Changing a minibinder against an AMP-binding enzyme from Kibdelosporangium philippinense

Target sequence: MVHLGRVDNQIKIRGYRVELGEIEAAIRKHPAVADVVVVASPRTGDTELVALYTGEPVTTGELTRLLREHLPIYMVPHRYQHQDSFPLNVNGKFDRLALSRQA

Starting binder: PSVAERIDAINYLVHREKNAMYSANKKERRKIKKRLLRYKRRFERILRKVDPGSVYAQNLRDLIEFTEDVLRFLDYLRRLQ

This is the structural model for those sequences.
């Protein structure tokens, strides 16, 4: 039986396989957060994780503390960006490419 | 820049060090530690200037704790060398 294709929300950071959905699930535990998409933004020599979320704004420190309760240090995003809504692609799903370009 | 922007800029630098320390040699890790301590002091200076009960103070205390967490992990990595 054919498995699903490659999962685009997996990346490798310093030899660790990082599932972006795990980070998203952890952030979604915060009661002020409605939707969340985590993107990886390649920069010179580094991979940066950015969490884009909707709902009510939450401080970077509060989200960081929440994530460190559940996740290893290398999975904690560099930045958190609050926004009112996410763009959708032609299939009605969150447009991860558009969100990645935003980040 | 606003206080929030200053806080986030320093936190960005902490994360740059967090990523760099994995592949850094002993000499580079010593320099990383010095910079992380400087970033922690920058957070502490802002914390002294803001209202202790404010959202900024809470944000800073959480980020100082994270920076200390990064420092502890760096010390762990240095011992493995």
């Amino acid at each position: 039986m054919v498995h699903l294709g490659r999962v685009d929300n997996q990346i490798k950071i310093r030899g660790y396989r990082v599932e972006l959905g795990e980070i998203e699930a952890a952030i979604r535990k915060h009661p002020a957060v409605a939707d969340v998409v985590v993107v990886a933004s390649p920069r010179t020599g580094d991979t940066e994780l950015v969490a884009l979320y909707t709902g009510e704004p939450v401080t970077t420190g509060e989200l960081t503390r929440l994530l460190r309760e559940h996740l290893p240090i290398y999975m904690v995003p560099h930045r958190y960006q609050h926004q009112d809504s996410f763009p959708l692609n032609v299939n009605g799903k969150f447009d991860r490419l558009a969100l990645s370009r935003q980040a | 820049p606003s206080v929030a922007e200053r806080i986030d800029a320093i936190n960005y630098l902490v994360h740059r060090e967090k990523n760099a320390m994995y592949s850094a040699n002993k000499k580079e890790r010593r320099k990383i530690k010095k910079r992380l301590l400087r970033y922690k002091r920058r957070f502490e200076r802002i914390l002294r200037k803001v209202d202790p009960g404010s959202v900024y103070a809470q944000n800073l205390r959480d980020l100082i704790e994270f920076t200390e967490d990064v420092l502890r992990f760096l010390d762990y990595l240095r011992r493995l060398q």

Every structure and every effect on binding described here comes from computer prediction rather than measurement.

1. Changing the binder's K to D at position 18 and F to N at 66 gives a large predicted loss, so the starting design remains the baseline. On binder helix 1, K18 rests against target I73. On helix 3, F66 nestles among target T64, R68, I73 and V76. The mutant has no reliable placement on the target. Short polar side chains probably cover this greasy patch poorly, though either change could be responsible.

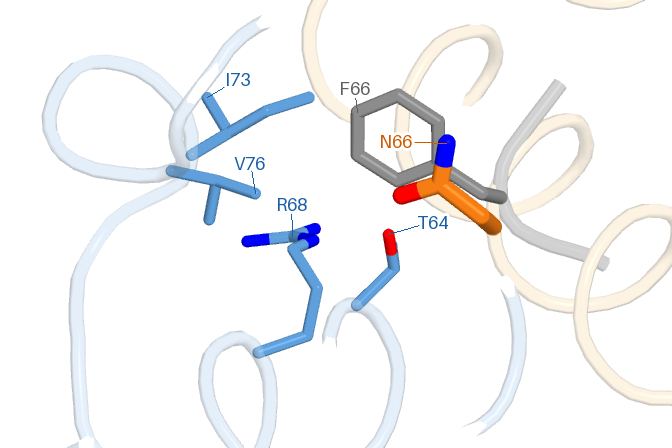
Binder F to N at 66 near target T64, R68, I73 and V76, with the old side chain gray, the new one orange and target residues blue. Dashes in these pictures mark polar contacts in a single prediction; only those that persist from model to model count as bonds in the text.

2. With N to D at position 19, the mutant ranks higher and becomes the baseline. On helix 1, N19 hydrogen-bonds to target R14, H78 and the backbone of T47. D19 keeps the H78 bond and forms a salt bridge with R14. That pairing plausibly outweighs two new like-charge approaches: D19 to target D46, and binder K18 to R14.

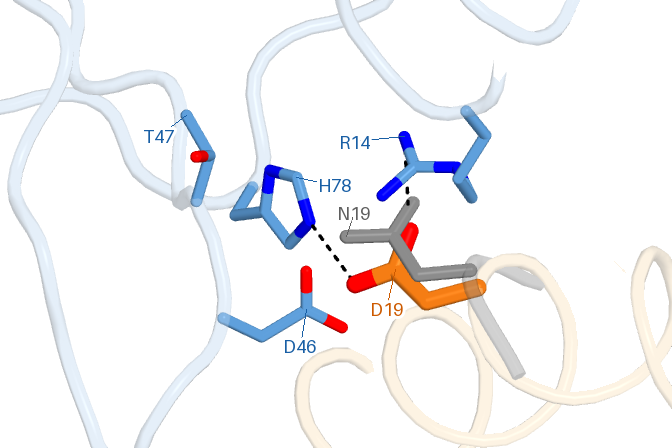
Binder N to D at 19, beside target R14, D46, T47 and H78.

3. K to R at position 18 plus L to K at 63 is predicted to bind much worse, and no dependable pose emerges. Arginine retains the positive charge near target R14, while lysine puts a charge where L63, on helix 3, lies against target T60 and G61. Disturbing that snug fit is a likely cost, but the two effects cannot be separated.

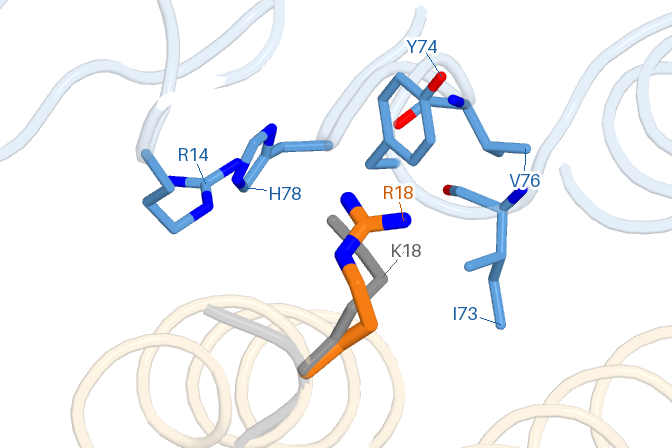
Binder K to R at 18, overlaid on the baseline pose, with target R14, I73, Y74, V76 and H78.

4. The next mutant combines D to N at position 19, Y to L at 22 and V to W at 70, and it ranks far lower. Its binding mode is uncertain. N19 restores the starting residue, which docked before, so suspicion falls on the others. Leucine removes the ring that lies against target R14 and Y16, and tryptophan may be too bulky where V70 just grazes target I73.

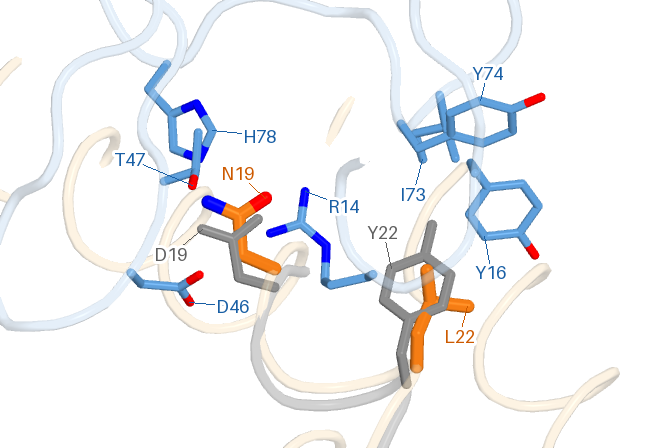
Binder D to N at 19 and Y to L at 22, overlaid on the baseline pose, with target R14, Y16, D46, T47, I73, Y74 and H78.

5. Three changes on helix 3, N to D at position 59, D to G at 62 and L to A at 63, bring a large predicted loss. The baseline residues all grip target T59 to R65: N59 donates a hydrogen bond to the G61 backbone, D62 pairs with R65, and L63 covers T60 and G61. Aspartate cannot donate that bond, glycine has no charge and alanine fills less space, which together may explain why the mutant finds no convincing pose.

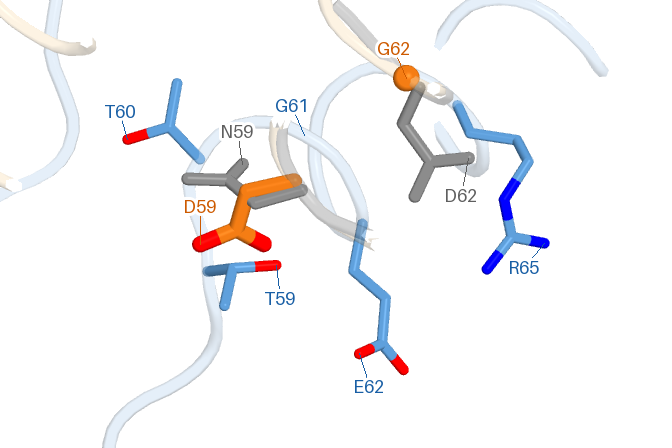
Binder D to G at 62 and N to D at 59, overlaid on the baseline pose, with target T59, T60, G61, E62 and R65.

6. D to E at position 8 with E to F at 65 is predicted to bind better, and both carry forward. On helix 1, the longer E8 keeps the hydrogen bond to target T60 and now also leans on it. On helix 3, E65 had no lasting contact, whereas F65 brushes target R65. Either added contact could account for the gain.

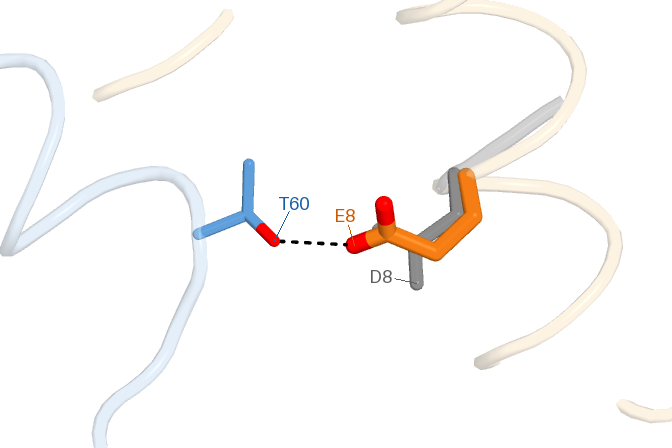
Binder D to E at 8, next to target T60.

7. A single change, S to L at position 23, ranks far below the baseline. This helix 1 serine has no consistent contact with the target, yet the leucine mutant cannot be placed with confidence. The contacts do not explain why.

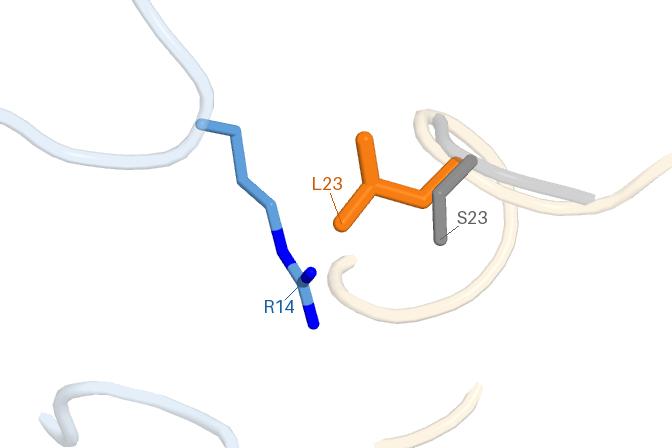
Binder S to L at 23, overlaid on the baseline pose, with target R14.

8. Y to P at position 12, K to E at 18 and Y to I at 22 produce a large predicted loss. The binder shifts. P12 loses a faint contact with target E48, E18 only skims I73 and Y74, and I22 no longer holds R14 or Y16. Binder H15 also lets go of target V76 and P77, and D19 stops resting on H78. Proline tends to disrupt helices, so it and the missing Y22 ring are both suspects.

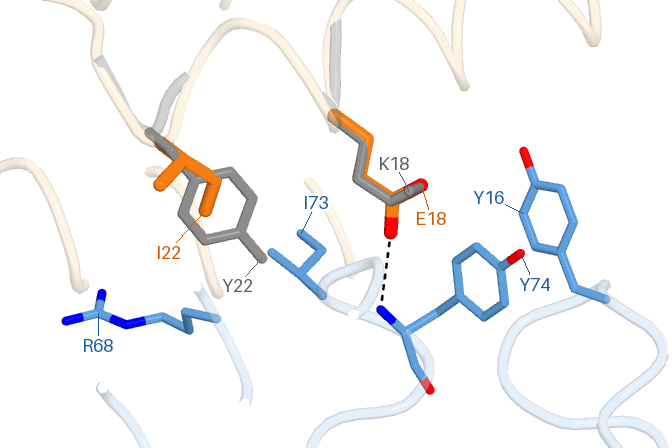
Binder K to E at 18 and Y to I at 22, with the old binder overlaid on the new pose, near target Y16, R68, I73 and Y74.

9. L to I at position 71 leaves the ranking essentially unchanged, and the baseline stays. Neither side chain makes steady contact with the target from this spot on helix 3, so a swap between similar hydrophobic residues has little to disturb.

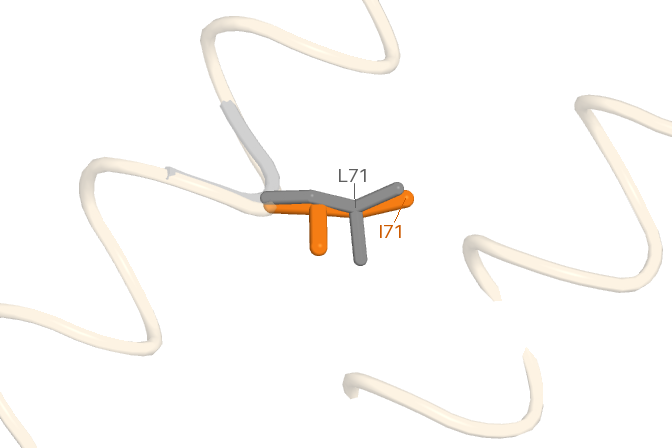
Binder L to I at 71, with no target residue near enough to draw.

10. Combining N to K at position 11, L to D at 63 and F to W at 65 is predicted to make binding much worse. No trustworthy pose remains. Binder N11 only lightly touches target T60 and H78, as F65 does target R65, while L63 sits firmly on T60 and G61. Losing the leucine is the likeliest cause, as in mutants 3 and 5, although it is never changed alone.

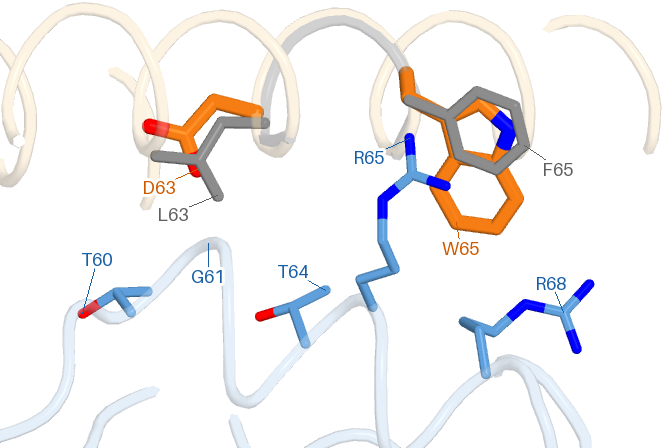
Binder F to W at 65 and L to D at 63, overlaid on the baseline pose, with target T60, G61, T64, R65 and R68.

11. E to K at position 8, D to N at 69 and F to Y at 73 rank much lower together, with no well-defined complex. Lysine cannot accept a hydrogen bond from target T60, asparagine gives up helix 3's salt bridge with R68, and tyrosine adds a hydroxyl to the ring touching target I73. Removing both acids may be the main cost.

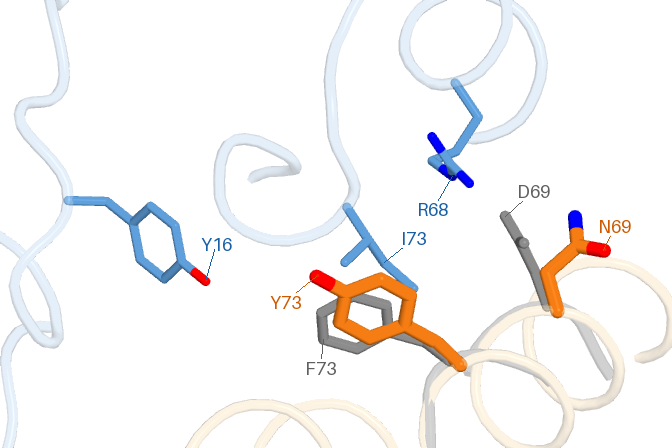
Binder F to Y at 73 and D to N at 69, overlaid on the baseline pose, with target Y16, R68 and I73.

12. For K to E at position 18, D to V at 19 and F to W at 73, there is no clear predicted gain or loss, and none is kept. E18 forms a salt bridge with target R14 and touches Y74. V19 still sits against R14, D46 and H78, shedding both the H78 hydrogen bond and the like-charge approach to D46. W73 reaches target Y74 as well as I73. These trades may cancel, and they suggest E18 alone does not explain mutant 8.

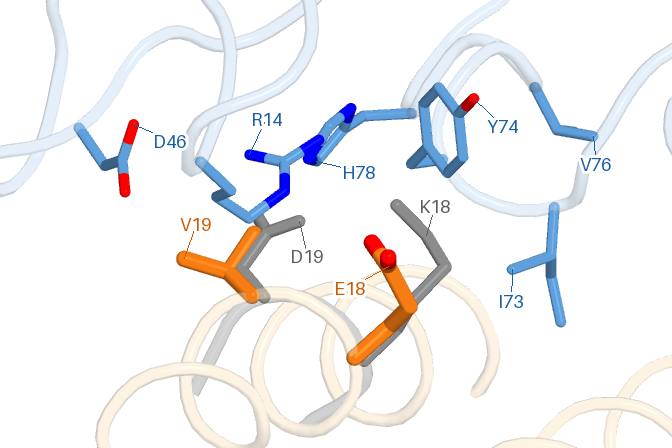
Binder D to V at 19 and K to E at 18, with target R14, D46, I73, Y74, V76 and H78.

13. On its own, Y to L at position 12 causes a large predicted loss. Y12 hydrogen-bonds to target E48 in the starting design but hardly touches it in the baseline, so the contacts do not account for the mutant's lack of a reliable pose. Since the proline in mutant 8 also accompanies a loss, the tyrosine may matter more than it appears to.

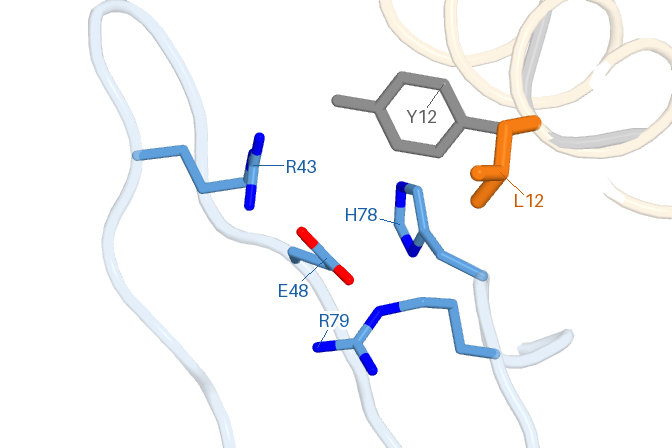
Binder Y to L at 12, overlaid on the baseline pose, with target R43, E48, H78 and R79.

14. Y to D at position 56 and D to E at 69 rank about level with the baseline and are not carried forward. Position 56, on helix 3, stays clear of the target. E69 preserves the salt bridge with target R68 and also lies along that side chain, while binder V70 slips off target I73. Either acid seems able to reach the arginine.

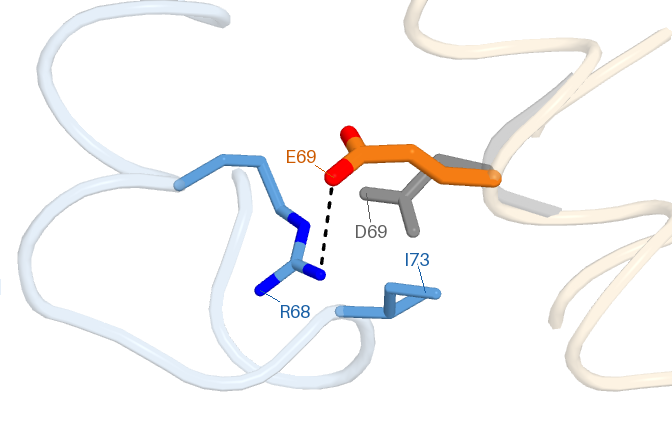
Binder D to E at 69, near target R68 and I73.

15. K to I at position 18, D to E at 69 and F to A at 73 give a predicted gain, making this mutant the baseline. I18 lies against both target R14 and I73, with no positive charge to repel the arginine. E69 keeps the R68 salt bridge, and A73 only grazes target I73. Elsewhere, binder H15 gains a hydrogen bond to R14, and Y22 settles against target Y74. A better fit along helix 1 is a reasonable inference, but no single change can be credited.

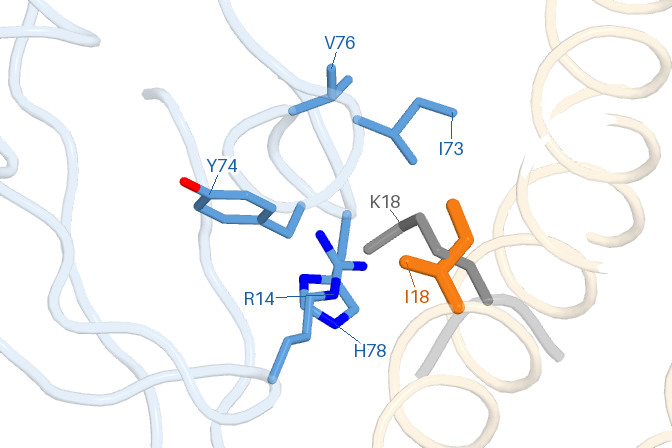
Binder K to I at 18, with target R14, I73, Y74, V76 and H78.

16. D to Y at position 62 is predicted to bind about as well, so aspartate stays. Tyrosine gives up the salt bridge with target R65 but lies across G61, E62 and R65. Broader contact apparently makes up for the lost charge pair.

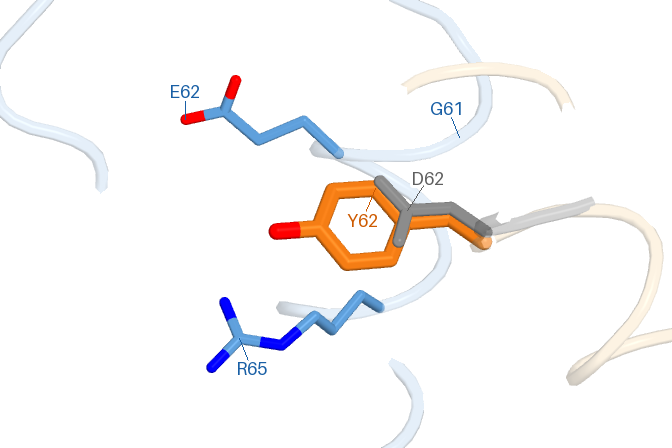
Binder D to Y at 62, against target G61, E62 and R65.

17. With D to N at position 19 and D to E at 62, the ranking barely moves and the baseline stands. N19 exchanges the R14 salt bridge for hydrogen bonds to target R14, D46 and the T47 backbone, and keeps the one to H78. E62 still pairs with target R65. The advantage of aspartate in mutant 2 may therefore depend on the surrounding residues.

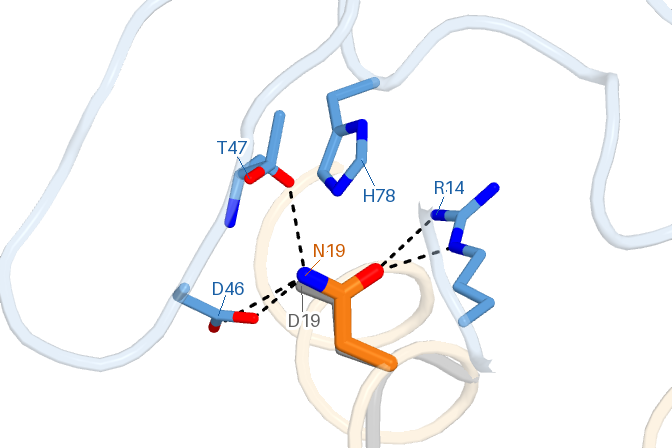
Binder D to N at 19, among target R14, D46, T47 and H78.

The best design is mutant 15, which ranks far higher than the start and has a confidently predicted interface. It carries E8, I18, D19, F65, E69 and A73.

Final binder: PSVAERIEAINYLVHREIDAMYSANKKERRKIKKRLLRYKRRFERILRKVDPGSVYAQNLRDLIFFTEEVLRALDYLRRLQ

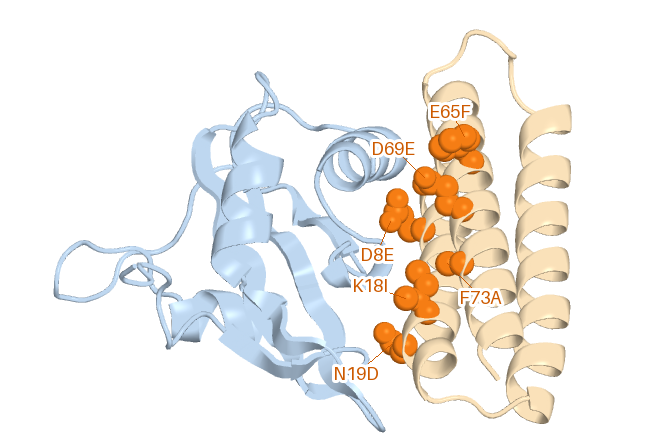
The final complex, with the target pale blue, the binder pale orange and side chains that differ from the start as orange spheres.

The predictions favor a binder that covers the target's hydrophobic patch and meets the arginines around it. On helix 3, that means an aromatic F66 over target I73 and V76, a hydrophobic L63 on T60 and G61, a small V70 beside I73, and a hydrogen bond donor at 59 for the G61 backbone. Position 69 suits an acid facing R68, while 62 accepts an acid or tyrosine against R65. Position 73 needs no large ring.

On helix 1, they favor an acid at 8 for target T60, H15 against V76, P77 and H78, a hydrophobic I18 between R14 and I73, and an aromatic Y22 on Y16 and Y74. Aspartate suits position 19 near R14 and H78, though asparagine and valine hold level in particular combinations.

The clearest changes to avoid are leucine at 12 or 23, each a large predicted loss on its own. Replacing Y22, L63 or F66, or removing the acids at 8 and 69, also looks risky, but that evidence comes only from mutants with several changes.